# Editing a helical minibinder against a Listeria DUF3958 family protein

The binder covers a long, mostly helical face of a DUF3958 family protein from Listeria. An aromatic and aliphatic patch lies toward one end, polar side chains cross the middle, and glutamates mark the other end. The 89-residue binder lays two helices along this surface.

Target sequence: MNEWEKLNTQERVLLEQEDHIRQEIKQLSYIKAQYDSNLREGRNFIHECEQLFHKSDKPYFYQQAMDEFSYESRQAITYLEETEETTYREKKKMEQELNDVMHHKRKLALAAKESNL

Starting binder: MDDDDDDEDEEDDDDFLRLLRSLDRLFFALRESLVSRRIESARAEGRELSEEDIQSLVRALVKFTESYVEARASLVRLHRRRRRRRRRR

Folding the sequences together gives this model.
Amino acid sequence: MNEWEKLNTQERVLLEQEDHIRQEIKQLSYIKAQYDSNLREGRNFIHECEQLFHKSDKPYFYQQAMDEFSYESRQAITYLEETEETTYREKKKMEQELNDVMHHKRKLALAAKESNL
Amino acid sequence: MDDDDDDEDEEDDDDFLRLLRSLDRLFFALRESLVSRRIESARAEGRELSEEDIQSLVRALVKFTESYVEARASLVRLHRRRRRRRRRR
């Protein structure tokens, strides 16, 4: 495989990886919205239970359940935010690698044109 | 690359599975603690829940369950996609 063909293959692979990274970024945004919805529905569920059963329960029972749910839900959000940071760093690296490949392709094309003409 | 790349993937999988188990434990504990015990307590007291109260609680439980299942499935798919992308070919 000649150098031009190697660079074309590298470019194709990098473009595919870039597309996958873009899809992951969209997924991350969507998952954060899904966990926000789950937090809302979980709080509503705890509230509905409180409305039906609070007279039978000890003080602070539903407040404690709400606090525990919120705490664990925050851990999922933290995971997603850390994943977003990693994904954006990977995107920047991919963009630089693609720029390098395209720069090399331009150099080869110029060299071939000067040699052929 | 080498064994170090495989070790990092295994550690990432372990951390992800630990998070997932923690979330599952919380979700099922909340349902069991809040619904099962309370329904049993109401039955033991001979108290009747109205049809509207039951329907409202069931709707809230279904919405909470559906949102959790959807979010969890999306999280698993993301993890699998990221793992595949990070592998060398």

All structures and binding outcomes here are computed, with no affinity measurements behind them. Each mutant is compared with the working design, the best binder up to that point.

## Leu57Phe/Ala60His/Ser74Tyr

Leu57Phe/Ala60His/Ser74Tyr scores far below the starting design and yields no reliable pose. In the binder's second helix, Leu57 and Ala60 originally sit against target Phe45, while Ser74 hydrogen-bonds to target Gln34. All three replacements are larger, so crowding is plausible, though none can be blamed individually.

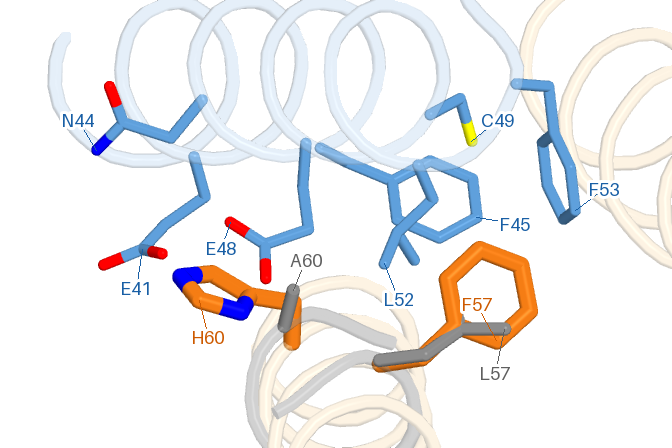
Leu57Phe and Ala60His near target Phe45, Glu48, Cys49 and Leu52, with old side chains gray, new ones orange and target residues blue. Only one of the repeated predictions is pictured each time, with dashes for its possible hydrogen bonds; the text goes by what most predictions agree on, which may be fewer bonds.

## Leu30Pro/Tyr68Asn/Arg82Asn

Leu30Pro/Tyr68Asn/Arg82Asn brings a large predicted loss, and its placement is uncertain. Proline may disrupt the first helix where Leu30 meets target Phe69, and asparagine cannot reproduce Arg82's salt bridge to target Glu24. Binder Tyr68 has little contact to lose.

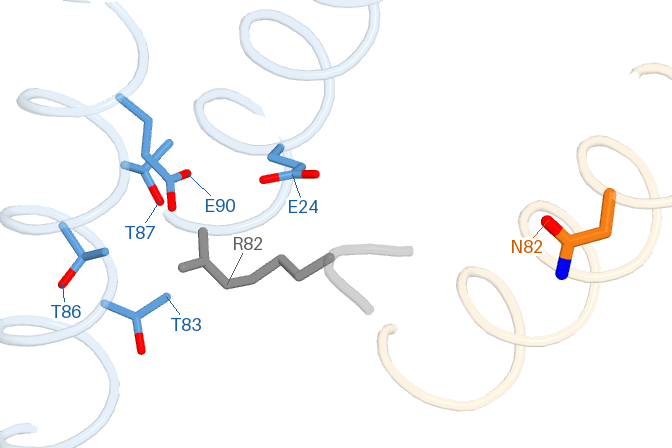
Arg82Asn, laid onto the earlier design's pose, near target Glu24, Thr83 and Thr87.

## Leu19Glu/Tyr68Thr/Arg81His

Leu19Glu/Tyr68Thr/Arg81His comes out behind in the prediction. Binder Thr68 gains a hydrogen bond to target Asn38, and His81 trades arginine's bonds to target Gln23 and Gln27 for one to Glu24. Binder Glu19 still touches target Tyr79, but placing a charge against that ring may be costly.

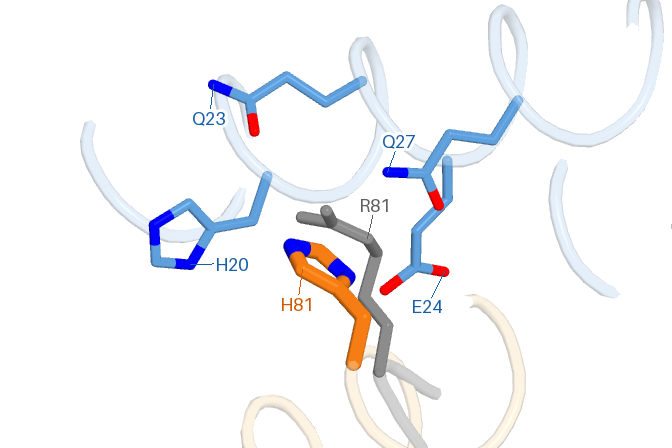
Arg81His beside target His20, Gln23, Glu24 and Gln27.

## Arg31Gly/Tyr68Leu

Arg31Gly/Tyr68Leu falls far behind in the prediction, without a dependable pose. Binder Arg31 and Tyr68 only graze target Phe45 and Asn38, respectively, so contacts explain little. Glycine may destabilize the first helix.

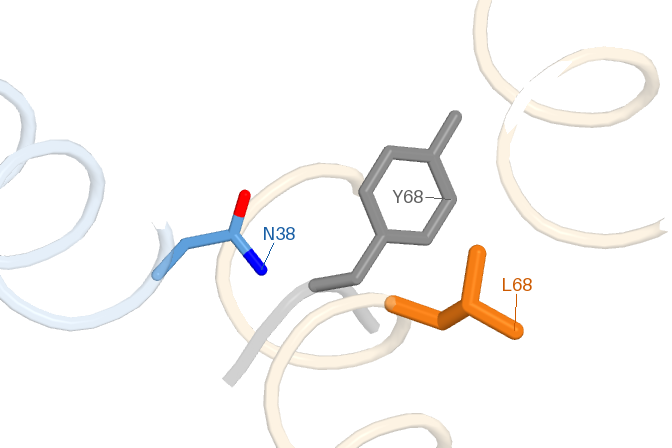
Tyr68Leu, laid onto the earlier design's pose, beside target Asn38.

## Arg82Lys

Arg82Lys leaves predicted binding about unchanged and is not kept. Lysine hydrogen-bonds to target Thr83 in place of arginine's links to target Glu24 and Thr87, suggesting that this particular arrangement is dispensable.

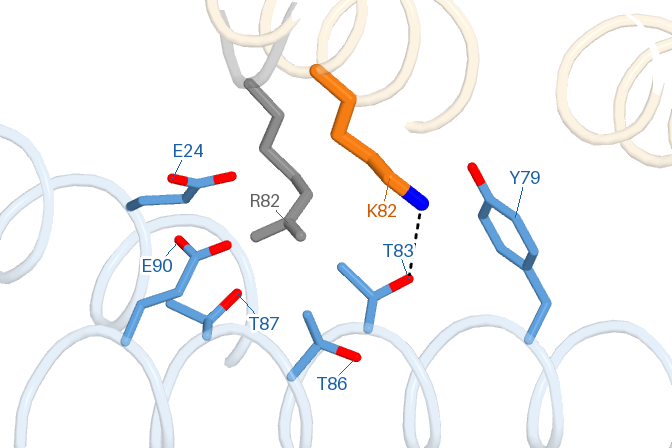
Arg82Lys among target Glu24, Thr83, Thr87 and Glu90.

## Ser33Lys/Ser41Asp

Ser33Lys/Ser41Asp gives a predicted gain and becomes the working design. Where serine scarcely reaches target Phe61, Lys33 rests against the ring and forms a salt bridge with target Glu68. A long chain with a positive tip suits this pairing and is the likelier contributor, since binder position 41 makes no lasting contact here, but neither edit is tested alone.

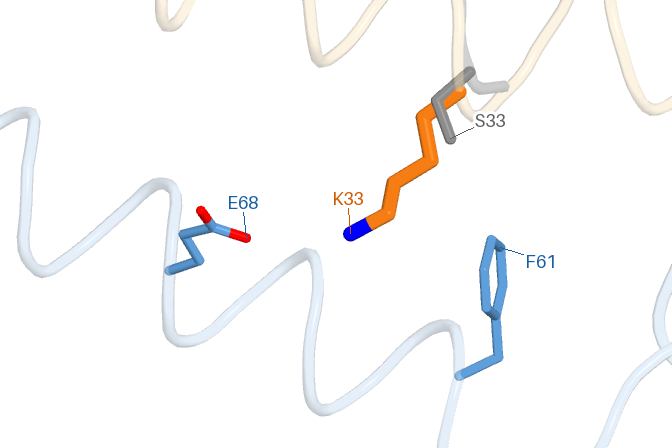
Ser33Lys beside target Phe61 and Glu68.

## Phe64Gly/Arg86Tyr

Phe64Gly/Arg86Tyr is predicted to bind much more weakly, with no trustworthy pose. Glycine removes a ring that lies against target Asn38, Glu41, Gly42, Phe45 and Phe69, while tyrosine gives up Arg86's salt bridge to target Glu90. Either loss could matter.

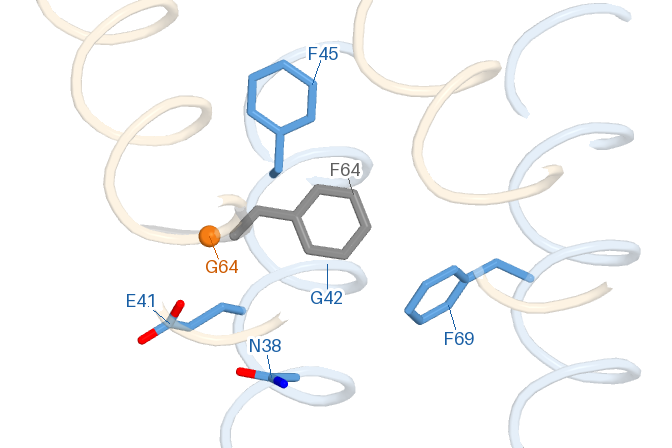
Phe64Gly opposite target Asn38, Gly42, Phe45 and Phe69.

## Leu78Phe

Leu78Phe scores level with the working design and is set aside. The ring retains leucine's contacts with target Glu24, Gln27, Leu28 and Ile31 and adds Thr83. Binder Arg81 loses its hydrogen bond to target Gln27, perhaps offsetting the extra packing.

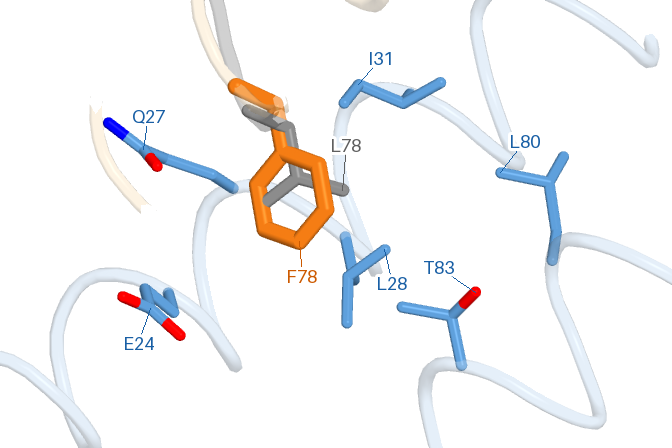
Leu78Phe among target Glu24, Gln27, Leu28, Ile31 and Thr83.

## Leu23Glu/Ala71Gly

Leu23Glu/Ala71Gly produces a large predicted loss. Binder Glu23 replaces leucine's packing on target Tyr35 and Ala76 with a hydrogen bond to Tyr35, and Gly71 nearly loses alanine's contact with target Gln34 and Tyr35. The new bond probably cannot repay a partly buried charge and thinner packing.

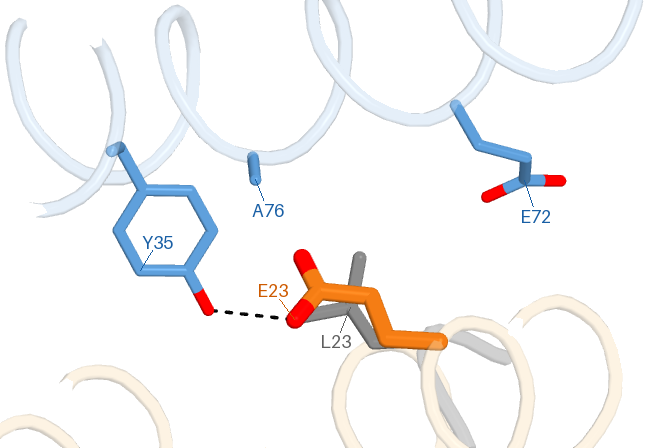
Leu23Glu near target Tyr35, Glu72 and Ala76.

## Leu30Thr

Leu30Thr scores above the working design and is carried forward. Threonine touches target Ile46 and Phe69 just as leucine does, so local contacts do not explain the gain. The smaller side chain may let the first helix settle differently: binder Arg18 now reaches target Tyr79 and Glu82, although binder Phe16 leaves Tyr79.

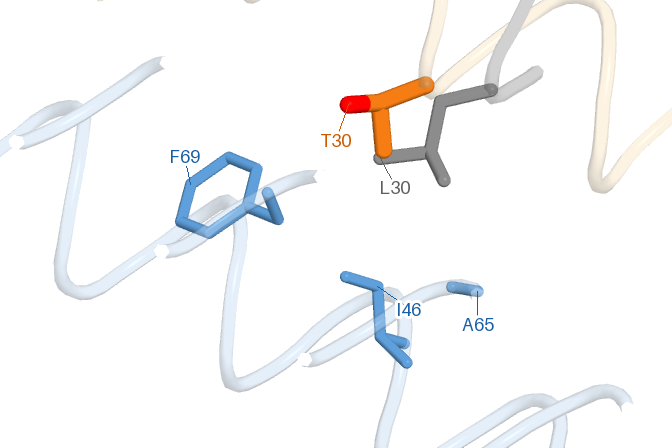
Leu30Thr beside target Ile46, Ala65 and Phe69.

## Leu78Tyr

With Leu78Tyr, the mutant is predicted to bind more weakly. Tyrosine reaches target Thr83 but loses Gln27, and binder Arg18's salt bridge to target Glu82 disappears. Phenylalanine is tolerated in the earlier background, so the hydroxyl may be the difficulty.

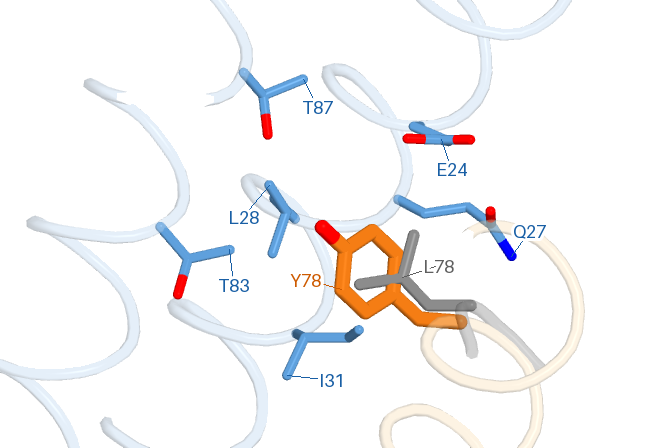
Leu78Tyr among target Glu24, Gln27, Leu28, Ile31 and Thr83.

## Phe16Met/Arg38Ile/Arg82Lys

Phe16Met/Arg38Ile/Arg82Lys comes out ahead in the prediction and becomes the working design. Binder Ile38 gives up arginine's hydrogen bond to target Tyr62 but packs against Cys49 as well as Phe53, a good match for this nonpolar patch. Binder Lys82 keeps the salt bridge to target Glu24, loses that to Glu90 and bonds to Thr87; Met16 only brushes target Thr83. Arg82Lys alone is neutral earlier, which points toward Ile38 without isolating it.

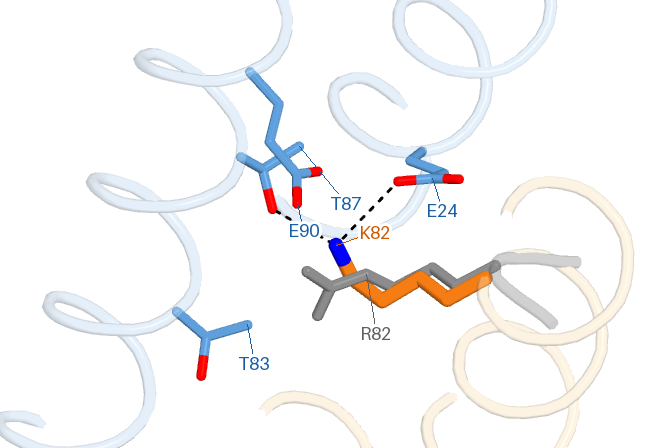
Arg82Lys near target Glu24, Thr83, Thr87 and Glu90.

## Asp41Glu/Glu70Ala

Asp41Glu/Glu70Ala makes no clear predicted difference and is not adopted. Binder Asp41 by now touches target Phe53 and hydrogen-bonds to Tyr62, and glutamate does the same. Binder position 70 bonds to target Gln34 through the backbone, which alanine preserves.

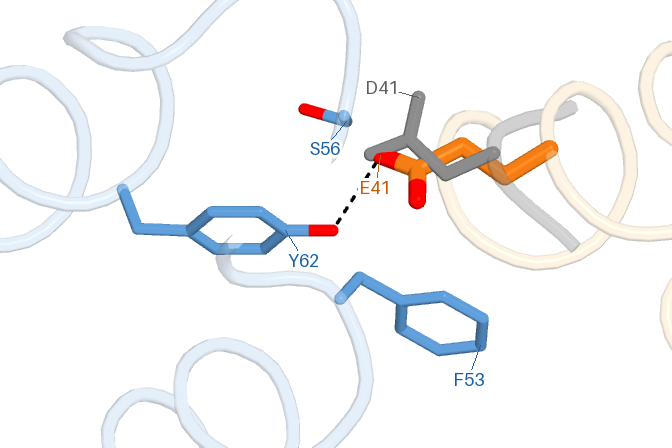
Asp41Glu beside target Phe53, Ser56 and Tyr62.

## Asp15Ile/Leu75Phe

Asp15Ile/Leu75Phe scores below the working design. Binder Ile15 adds packing on target Tyr79 and Glu82 that aspartate lacks, but Arg18 loses its salt bridge to that glutamate. Binder Phe75 hardly meets target Ile31, whereas leucine fits against both Ile31 and Tyr35, suggesting a poor match in shape.

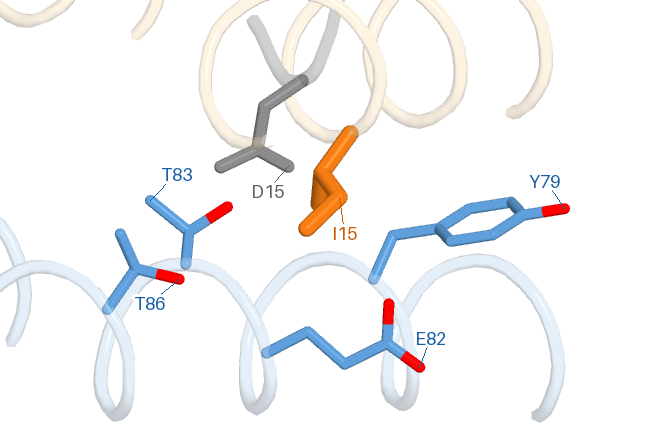
Asp15Ile near target Tyr79, Glu82 and Thr83.

## Asp15His/Leu57Trp

A predicted loss follows Asp15His/Leu57Trp. Binder position 15 remains marginal, while Trp57 adds target Phe45 to leucine's contacts with Glu48, Cys49 and Leu52. Its bulk may displace neighbours: binder Arg37 and Asp41 lose their links to target Tyr62, and Arg37 approaches the like-charged target Lys58.

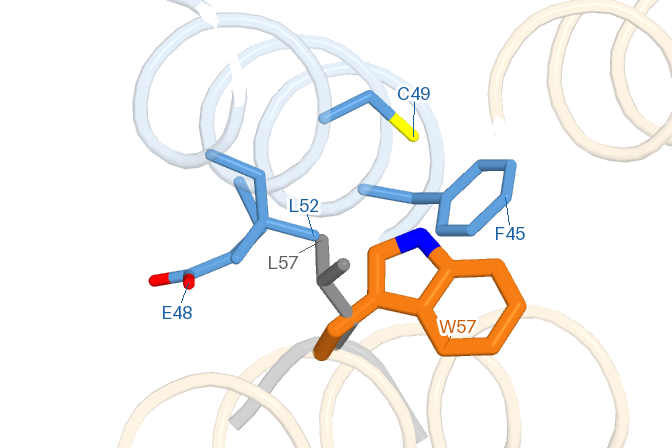
Leu57Trp against target Phe45, Glu48, Cys49 and Leu52.

## Arg18Gln/Arg85Phe

Arg18Gln/Arg85Phe ends up behind in the prediction. Binder Gln18 loses arginine's hold on target Tyr79 and Glu82. Binder Phe85 still touches target Gln17 and His20 but forfeits salt bridges to Glu24 and Glu90. Removing two positive charges from this acidic end is the likely cause.

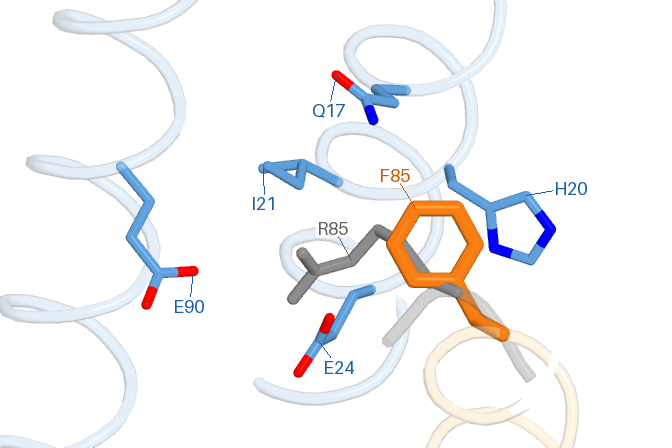
Arg85Phe near target Gln17, His20, Glu24 and Glu90.

## The resulting design

The best design carries Phe16Met/Leu30Thr/Ser33Lys/Arg38Ile/Ser41Asp/Arg82Lys. It scores far above the start, and its interface is predicted with confidence.

Final binder: MDDDDDDEDEEDDDDMLRLLRSLDRLFFATREKLVSRIIEDARAEGRELSEEDIQSLVRALVKFTESYVEARASLVRLHRRKRRRRRRR

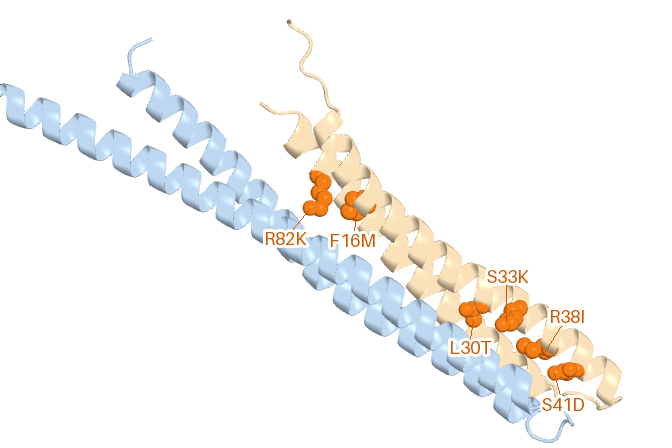
The final complex, with the target pale blue, the binder pale orange and side chains that differ from the start shown as orange spheres.

## What this target wants from a binder

The predictions favor compact side chains at binder positions 30, 34, 38 and 57, against the target patch formed by Phe45, Ile46, Cys49, Phe53 and Phe69, with binder Phe64 alongside. These are nonpolar except at position 30, where threonine outperforms leucine. Binder leucines 19, 23, 75 and 78 continue the packing across target Tyr79, Tyr35 and Ile31, while Ser67 and Ser74 hydrogen-bond to target Asn38 and Gln34.

Long, positive side chains are favored opposite the target's glutamates: binder Arg18 at Glu82, Lys33 at Glu68, lysine or arginine 82 at Glu24, and Arg85 and Arg86 near Glu90.

The predictions disfavor tyrosine at binder position 78. On the less certain evidence of combined edits, they also disfavor glycine or proline within the helices, acids at 19 and 23, rings at 57 and 75, and removal of the arginines facing the acidic end. Added contact alone does not reliably improve predicted binding.